The target was a YdhG-like domain-containing protein from a Gracilibacteria bacterium, and the sequence used may be only one domain of it. The site lay mainly along helices and loops near its N-terminus, with a nearby loop from the middle of the chain. The binder was an antibody Fv.

Target sequence: MQTPQTIQDYISQFPQDIQIILENIKKLISETNPQLTQSINYGIPTFKHKGKNFVHFGAFKDHIGFFPGPKTIEKFKSDLQDFKISKGTIQFSLDKKIPYDLIQKIVDYKNKEEAK

Starting heavy and light chains: VH: EVQLQESGPSLVKPSQTLSLTCSVTGDSNNRIQWSWIRKFPGNKLEYMGYIYIKDRTFYHPSLKSRISITRDTSKNQHYLQLSSVTTEDTATYYCANGGLHYWGEGTLVTVSA VL: DIVLTQSPATLSVTPGDSVSLSCRASQSISNKLHWYQQKSHESPRLLIKYASTLNSGIPSRFSGSGSGTDFTLSINSVETEDFGMYFCQQQLTDLRTFGGGTKLEIK

Predicted structure:
């Protein structure tokens, strides 16, 4: 497959267990706000709100990368103590359970902040 | 555009190892999953397995003891080995990407004494 | 194993007819069902992905529908180039499985 055109195309290139994780993340983001639009930016799944990047996510060799942005990461710093983080990026290891409840909290927060 | 091409012998004797190469062009070979599929006489398709990233594989349970899928990123190639073949392994063999959007042209392999 | 049952096995039609091909899964596969066409001496060609999404470059006379266990490929006004084999394929599990195929042939 060339560069994926859709998030579904991106997801299709992964093993079953990783596809399930990516679909769950896609679903929880899209259900948070139906007005978010989907795209591929930087080669990975991206949700946008009114043309601006809202979050990115993708699968890597040993982790899921979640990209809510540096302001959001700073807000959730105390909740992210057990995760590898960097500027704008959180890594969720594939050797451990994916913390969907935490991802949901982050997405909910960012959605409320964007609504202002 | 991604293009895949299978190559290898068209005739293999029973008990030998079938070895095929898939050559990929039009892609940086950074795609993360590569698959092998075969079509038997009578138009039956069987998914044989994949290689994911460098060395994570999945194999069809009926083939697991005989199959190996490997890759060489520097050559943009991935490989199928199927050991201890019988005439029941006669088929057209295809390589494809992980999502099965792009398929090679296929190569007929006949297993005959 | 997720078994995909395609029907009919053979469908004889005249160009211009509209047809529907069935694929039934042995368990729910959500929308993870793809349709392929394979003509003689060619490799499979992806027509429909995720049950209903038309693949790039595929004529709009092809469409797909269904979810769960029952899926349909429809061809509106069959053209002579459409004759050949049609396969469904599920990608819910790592063991991807194919249907047995439907041969679309000229009456």
């Amino acid at each position: 497959m060339q560069t994926p055109q859709t998030i579904q195309d991106y997801i299709s290139q992964f093993p079953q267990d990783i596809q399930i994780i990516l679909e769950n993340i896609k679903k929880l983001i899209s259900e948070t706000n139906p007005q978010l639009t989907q795209s591929i930016n930087y080669g990975i799944p991206t949700f946008k709100h009114k043309g601006k990047n809202f979050v990115h996510f993708g699968a890597f060799k040993d982790h899921i990368g979640f990209f809510p942005g540096p302001k959001t990461i700073e807000k959730f710093k105390s909740d992210l103590q057990d995760f590898k983080i960097s500027k704008g990026t959180i890594q969720f290891s594939l050797d451990k359970k994916i913390p969907y409840d935490l991802i949901q909290k982050i997405v909910d927060y960012k959605n409320k902040e964007e609504a202002k | 555009e991604v293009q895949l091409q299978e190559s290898g012998p068209s005739l293999v004797k029973p008990s030998q190892t079938l070895s095929l190469t898939c050559s990929v062009t039009g892609d940086s070979n950074n795609r993360i999953q590569w698959s092998w599929i075969r079509k038997f006489p009578g138009n039956k398709l069987e998914y044989m397995g994949y290689i994911y990233i460098k060395d994570r594989t999945f194999y069809h349970p009926s083939l697991k003891s005989r199959i190996s899928i490997t890759r060489d990123t520097s050559k943009n190639q991935h490989y199928l080995q199927l050991s201890s073949v019988t005439t029941e392994d006669t088929a057209t063999y295809y390589c494809a990407n992980g999502g099965l959007h792009y398929w090679g042209e296929g190569t007929l392999v006949t297993v005959s004494a | 194993d997720i078994v995909l049952t395609q029907s009919p096995a053979t469908l004889s039609v005249t160009p211009g007819d509209s047809v529907s091909l069935s694929c039934r899964a042995s368990q729910s596969i959500s929308n993870k069902l793809h349709w392929y066409q394979q003509k003689s001496h060619e490799s499979p060609r992806l027509l429909i992905k995720y049950a209903s999404t038309l693949n790039s470059g595929i004529p709009s006379r092809f469409s797909g529908s269904g979810s769960g266990t029952d899926f349909t490929l429809s061809i509106n006004s069959v053209e002579t180039e459409d004759f050949g084999m049609y396969f469904c394929q599920q990608q819910l599990t790592d063991l991807r499985t194919f249907g047995g195929g439907t041969k679309l042939e000229i009456k």

All structures were predicted, and every effect on binding was estimated from those models rather than measured. Numbering is sequential along each chain, not by an antibody scheme. Binder residues are marked heavy or light, and unmarked residues are the target's.

At the start, heavy Ile32, Tyr50 and Tyr52 covered a patch formed by target Gln13, Phe14, Pro15 and Ile18. The light chain made hydrogen bonds to target Gln8, Ser12 and Gln16. Salt bridges joined heavy Arg56 to target Asp17, light Lys49 to target Asp9, and light Lys32 to target Glu23.

The first mutant changed heavy arginine 56 to serine and light aspartate 94 to asparagine, and was expected to hurt binding badly. The arginine had paired with target Asp17 and rested on Pro15, while the aspartate had hydrogen-bonded with target Gln16. The mutant could not be placed reliably on the target, so the missing salt bridge was only a plausible cause.

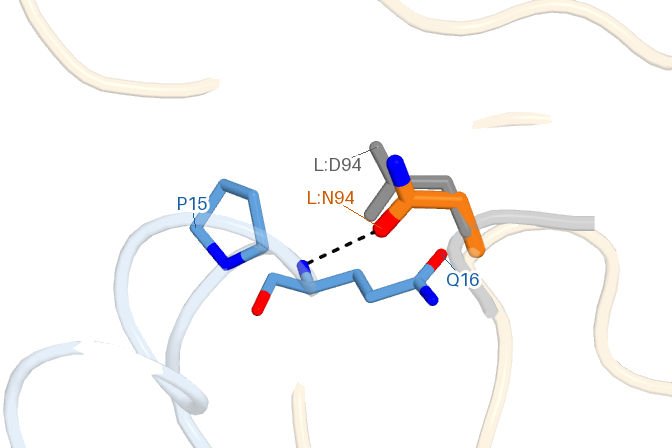
Light aspartate 94 to asparagine is shown near target Pro15 and Gln16, with the old side chain gray, the new one orange and the target's residues blue. Here and below, any dashes link polar atoms that lie close in one sampled model; a bond that most other predictions lack is treated as absent in the text.

Heavy asparagine 97 to aspartate, with light threonine 93 to serine, was expected to hurt. Heavy position 97 had no consistent contact in either form, and the serine, one methyl group smaller, only grazed target Gln16. The binder also shifted, losing the contacts of heavy Val2 with target Gln2 and heavy Ile32 with target Gln13.

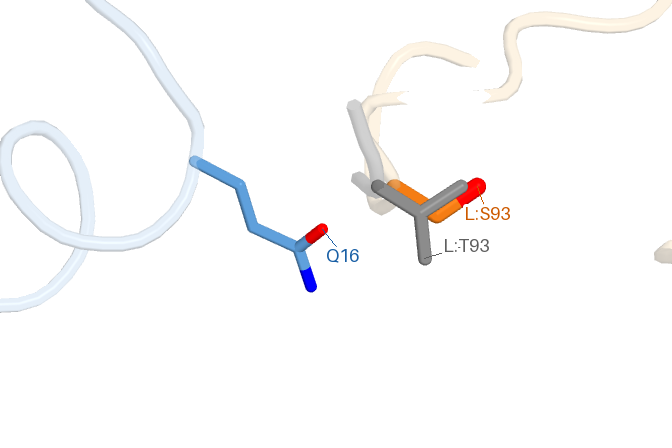
Light threonine 93 to serine is shown beside target Gln16.

Changing heavy aspartate 27 to serine, in CDR-H1, was expected to help. The small, neutral serine settled against target Met1, which the aspartate had hardly reached. Heavy Gln33 gained hydrogen bonds to the backbones of target Gln13 and Phe14 and packed against Phe14, although light Asn31 lost its bond to target Gln8. The benefit may have come from better seating of the whole loop. This mutant became the parent sequence, the base for subsequent mutation and comparison.

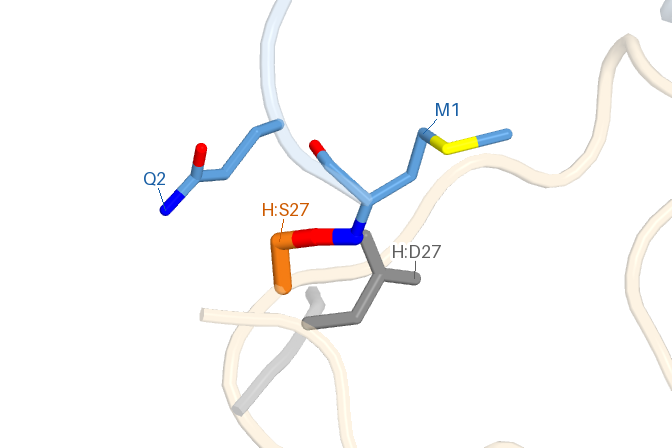
Heavy aspartate 27 to serine is shown with target Met1 and Gln2.

Together, heavy tyrosine 50 to isoleucine and heavy glycine 99 to isoleucine were expected to hurt. Heavy Ile99 lay against target Ser12 and the light chain gained hydrogen bonds, but heavy position 50 no longer held target Pro15. Heavy Ile32 also left target Gln13 and Phe14, and heavy Gln33 lost its backbone bond to target Gln13. Uncovering this central patch probably outweighed the gains.

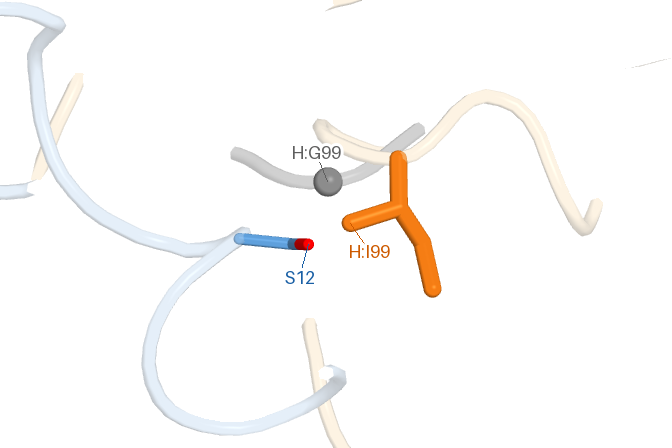
Heavy glycine 99 to isoleucine is shown beside target Ser12.

Heavy isoleucine 53 to glutamate, in CDR-H2, was expected to hurt. Both side chains lay against target Lys61, but the glutamate formed no salt bridge with it and may have been partly shielded from water without compensation. Heavy Lys54 lost contact with target Lys61, as did heavy Gln33 with target Pro15.

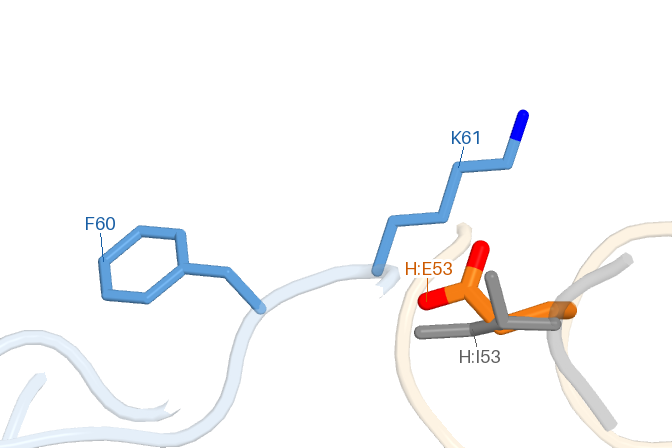
Heavy isoleucine 53 to glutamate is shown with target Phe60 and Lys61.

A mutant combining heavy isoleucine 53 to glutamine with heavy histidine 101 to phenylalanine was expected to help. The glutamine kept the contact with target Lys61 without adding a charge. In CDR-H3, the phenylalanine retained the histidine's contact with target Asp9 and also reached Ser12, perhaps because its larger ring covered more of the helix. Neither could be credited alone, and both entered the parent sequence.

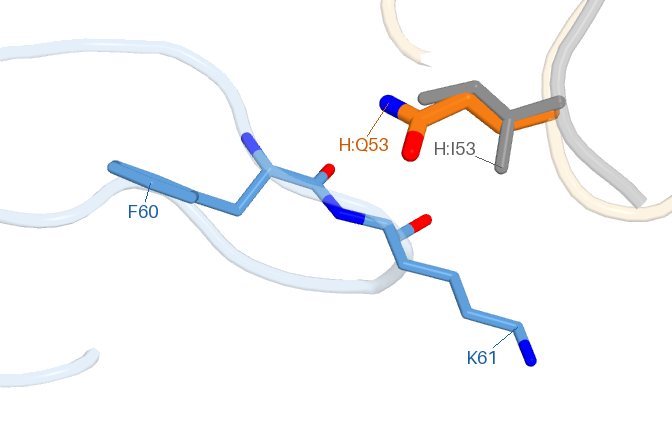
Heavy isoleucine 53 to glutamine is shown with target Phe60 and Lys61.

Mutating heavy glutamine 33 to proline was expected to hurt. Proline still lay against target Gln13, Phe14 and Pro15, but both hydrogen bonds to the target backbone disappeared. It has neither a backbone NH nor a polar side chain, which likely explained the loss.

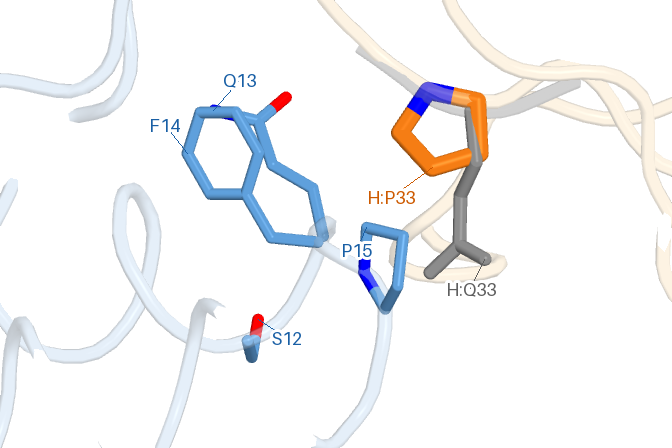
Heavy glutamine 33 to proline is shown along target Ser12 through Pro15.

Heavy isoleucine 32 to tyrosine, paired with light lysine 49 to histidine, was expected to hurt severely. The tyrosine kept contact with target Gln13 and Phe14 and added Met1, while heavy Gln33 stopped packing against target Phe14. The histidine, shorter than lysine and mostly uncharged, offered target Asp9 a hydrogen bond in place of a salt bridge. Either mutation could have been responsible.

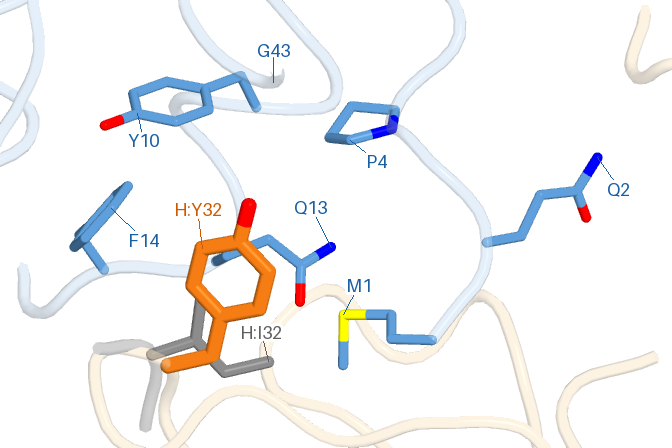
Heavy isoleucine 32 to tyrosine is shown among target residues including Met1, Gln13 and Phe14.

Changing heavy glutamine 33 to tyrosine and heavy tyrosine 50 to tryptophan was expected to hurt. The new rings preserved the packing along target Gln13 through Pro15, but heavy position 33 lost its hydrogen bonds, as it had with proline. Heavy Ile32 and Lys54 also parted from target Gln13 and Lys61, respectively. Bulk seemed a poor substitute for polar contacts here.

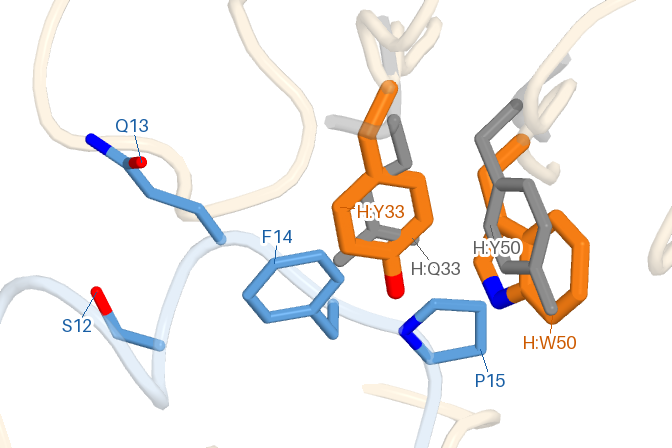
Heavy glutamine 33 to tyrosine and heavy tyrosine 50 to tryptophan are shown along target Ser12 through Pro15.

Heavy glycine 98 to alanine with heavy glycine 99 to methionine was expected to make little difference. The glycines had only skimmed the target, whereas the alanine met Gln13 and the methionine met Ser12 and Gln13. Light Tyr50 gained hydrogen bonds to target Asp9 and Ser12, but heavy Gln33 lost its backbone bond to target Gln13 and some packing. The changes apparently cancelled out, and the parent sequence was retained.

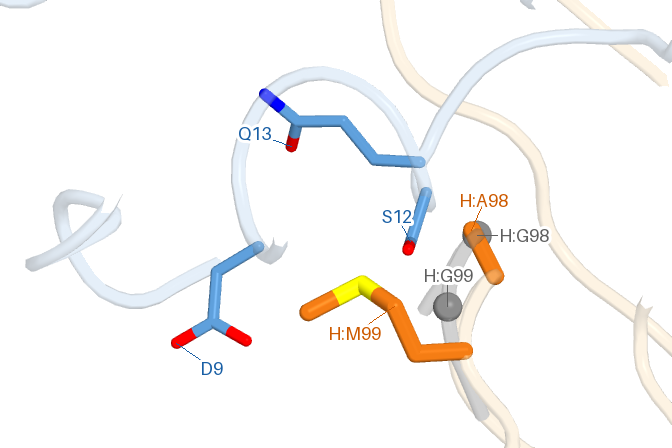
Heavy glycine 98 to alanine and heavy glycine 99 to methionine are shown with target Asp9, Ser12 and Gln13.

In CDR-L3, light glutamine 91 to histidine plus light aspartate 94 to isoleucine was expected to hurt greatly. The histidine gave up the bond to the backbone of target Ser12, and the isoleucine touched target Gln16 without the aspartate's hydrogen bonds. Heavy Gln33 and Lys54 lost contacts too, suggesting that this loop helped position both chains.

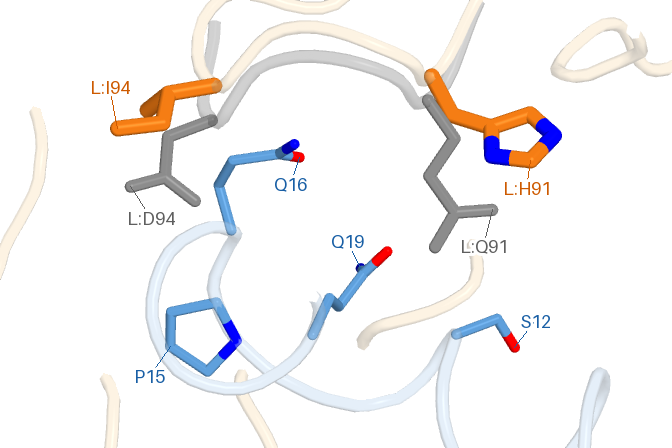
Light glutamine 91 to histidine and light aspartate 94 to isoleucine are shown with target Ser12, Pro15, Gln16 and Gln19.

The combination of heavy glycine 98 to histidine and heavy glycine 99 to threonine was expected to hurt. The histidine reached target Met1 and Gln13, and the threonine met Ser12. However, heavy Gln33 lost its hold on target Gln13, and heavy Arg31 left target Phe60. Side chains at these glycine positions seemed to compete with CDR-H1 for the same surface.

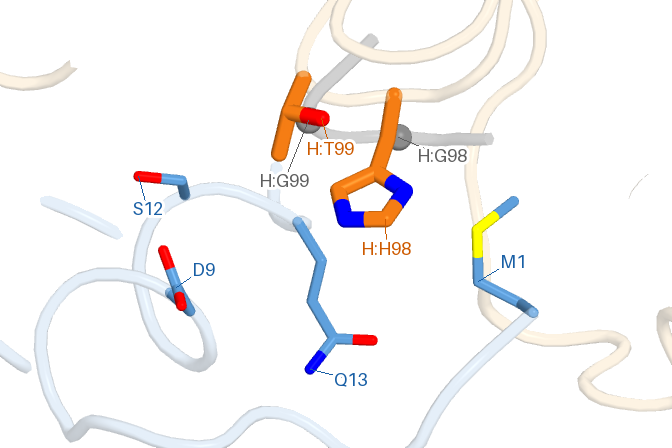
Heavy glycine 98 to histidine and heavy glycine 99 to threonine are shown with target Met1, Asp9, Ser12 and Gln13.

On its own, light aspartate 94 to glutamate was expected to hurt. The glutamate still bonded to the backbone of target Gln16, but the bond from its own backbone was gone. Its extra methylene group also brought a negative charge near target Asp17, where repulsion was likely.

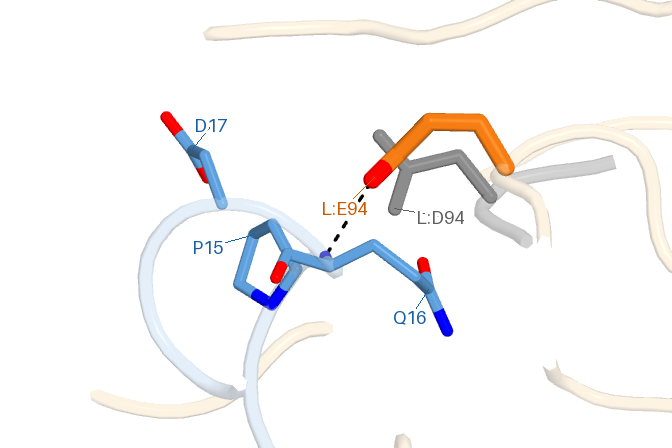
Light aspartate 94 to glutamate is shown with target Pro15, Gln16 and Asp17.

Reverting heavy serine 27 to aspartate while changing heavy arginine 31 to aspartate was expected to leave binding about the same. Both aspartates hydrogen-bonded with the backbone of target Met1. In exchange, heavy position 31 left target Phe60, and heavy Gln33 lost its bonds to target Gln13 and Phe14. The trade appeared even and was not carried forward.

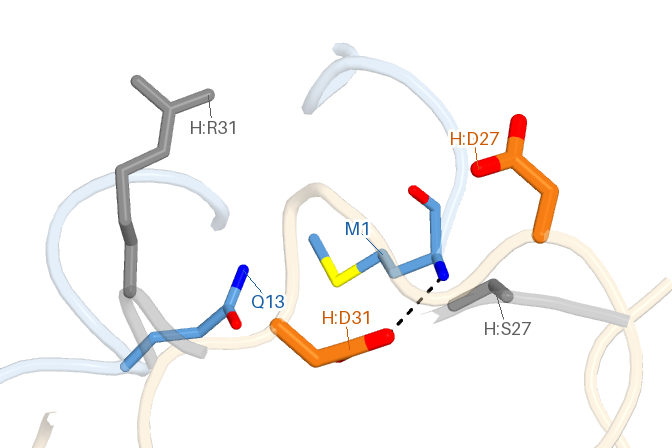
Heavy serine 27 to aspartate and heavy arginine 31 to aspartate are shown near target Met1 and Gln13, with the old binder laid onto the new pose.

Heavy tyrosine 50 to methionine, together with light tyrosine 50 to phenylalanine, was expected to help. The flexible methionine kept the contact with target Pro15. The phenylalanine, lacking a hydroxyl, gave up a bond to the backbone of target Gln8 but covered Asp9 as well as Gln8 and Ser12. The binder shifted, moving heavy Ile32 from target Gln13 to Phe60 and Lys61. Heavy Val2 gained a bond to target Gln2, while heavy Gln33 lost its backbone pairing with target Gln13. The benefit may have reflected this overall refit, and both mutations joined the parent sequence.

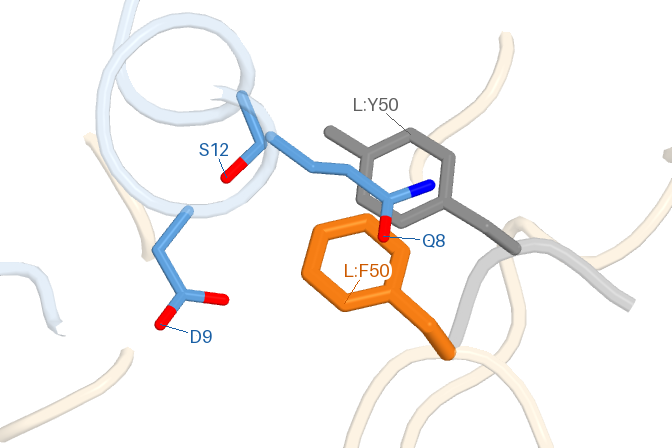
Light tyrosine 50 to phenylalanine is shown with target Gln8, Asp9 and Ser12.

Changing light phenylalanine 50 to valine was expected to hurt badly. Valine reached target Gln8 but not Asp9 or Ser12, and was probably too short to span the helix face as the ring had. New contacts formed at target Thr3 and Pro4, while the heavy chain lost hydrogen bonds to target Gln2 and Gln13.

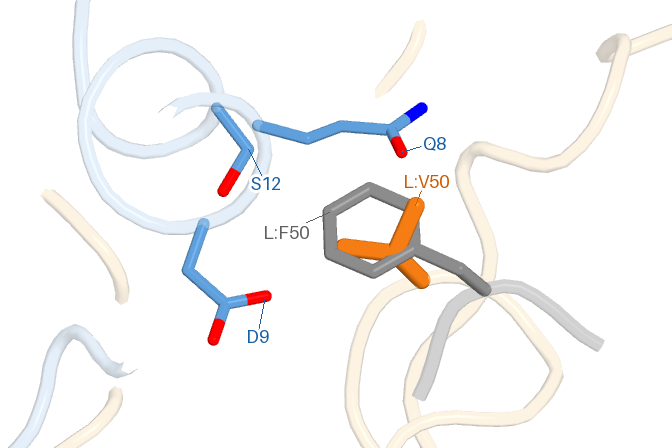
Light phenylalanine 50 to valine is shown with target Gln8, Asp9 and Ser12.

Light glutamine 91 to arginine with light aspartate 94 to glutamate was expected to hurt severely. The arginine preserved the bond to target Ser12, but the glutamate left target Gln16 and again sat near the negative charge of Asp17. Heavy Tyr52 lost its hold on target Asp17, and heavy Arg56 its bond to target Leu94. Repulsion probably contributed, although the arginine's share could not be separated.

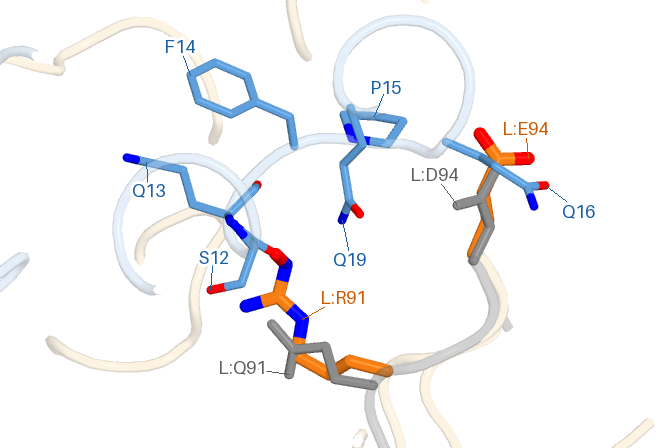
Light glutamine 91 to arginine and light aspartate 94 to glutamate are shown with target Ser12 through Gln16 and Gln19.

A mutant carrying light glutamine 91 to tyrosine and light arginine 96 to leucine was expected to hurt greatly. The tyrosine rested on target Ser12 without bonding to its backbone, and the leucine lacked even the arginine's faint contact with target Ser12 through Phe14. The binder moved, breaking hydrogen bonds from heavy Gln33 to target Gln13 and from heavy Tyr52 to target Asp17. This again suggested a positioning role for CDR-L3.

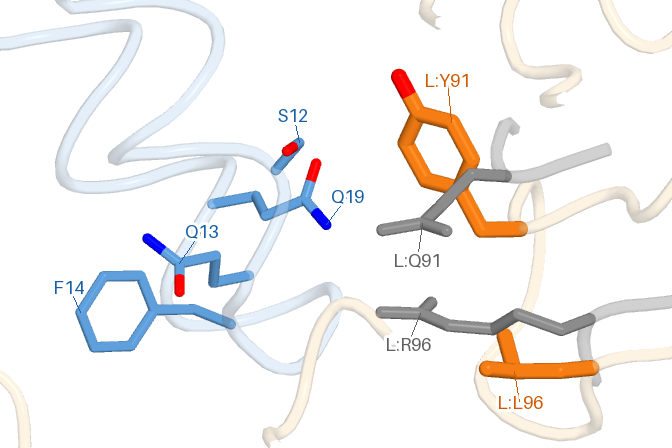
Light glutamine 91 to tyrosine and light arginine 96 to leucine are shown with target Ser12, Gln13, Phe14 and Gln19.

The best design overall carried heavy aspartate 27 to serine, heavy tyrosine 50 to methionine, heavy isoleucine 53 to glutamine, heavy histidine 101 to phenylalanine and light tyrosine 50 to phenylalanine. Together these were expected to help binding greatly relative to the start, and the interface was predicted with confidence.

Final heavy and light chains: VH: EVQLQESGPSLVKPSQTLSLTCSVTGSSNNRIQWSWIRKFPGNKLEYMGMIYQKDRTFYHPSLKSRISITRDTSKNQHYLQLSSVTTEDTATYYCANGGLFYWGEGTLVTVSA VL: DIVLTQSPATLSVTPGDSVSLSCRASQSISNKLHWYQQKSHESPRLLIKFASTLNSGIPSRFSGSGSGTDFTLSINSVETEDFGMYFCQQQLTDLRTFGGGTKLEIK

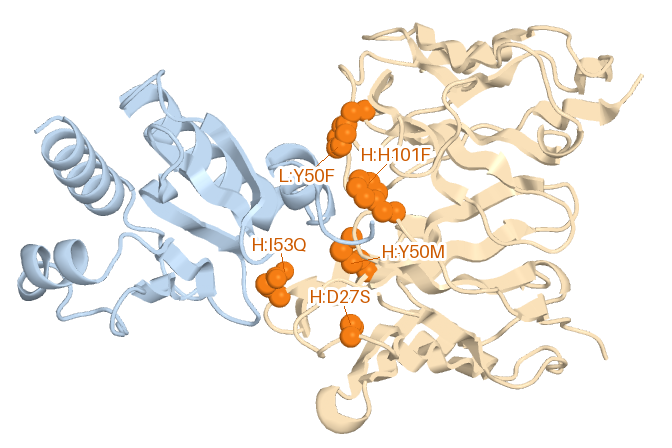
The whole final complex is shown with the target pale blue, the binder pale orange and the side chains that differ from the start as orange spheres.

The predictions favored a binder that covered target Gln8 through Ile18 with close packing and hydrogen bonds to the exposed backbone. Single mutations gave the clearest support for an aromatic ring at light 50, the short aspartate at light 94, a hydrogen-bonding glutamine at heavy 33 and, in the starting background, serine at heavy 27. Paired mutations pointed less firmly to glutamine at light 91, methionine at heavy 50 against target Pro15, neutral glutamine at heavy 53 beside target Phe60 and Lys61, and phenylalanine at heavy 101. They also supported keeping the positive charges of light Lys49 and heavy Arg56 opposite target Asp9 and Asp17. Heavy Tyr52 on target Pro15, Asp17 and Ile18, and heavy Lys54 paired with target Asp95, carried part of the final interface but were never varied.

The predictions disfavored glutamate at light 94 or heavy 53, valine at light 50, and replacements that traded hydrogen bonds for packing alone at heavy 33 or in CDR-L3. Enlarging heavy Gly98 and Gly99 brought no expected benefit in the combinations tried, and each time the new contacts came with losses in CDR-H1.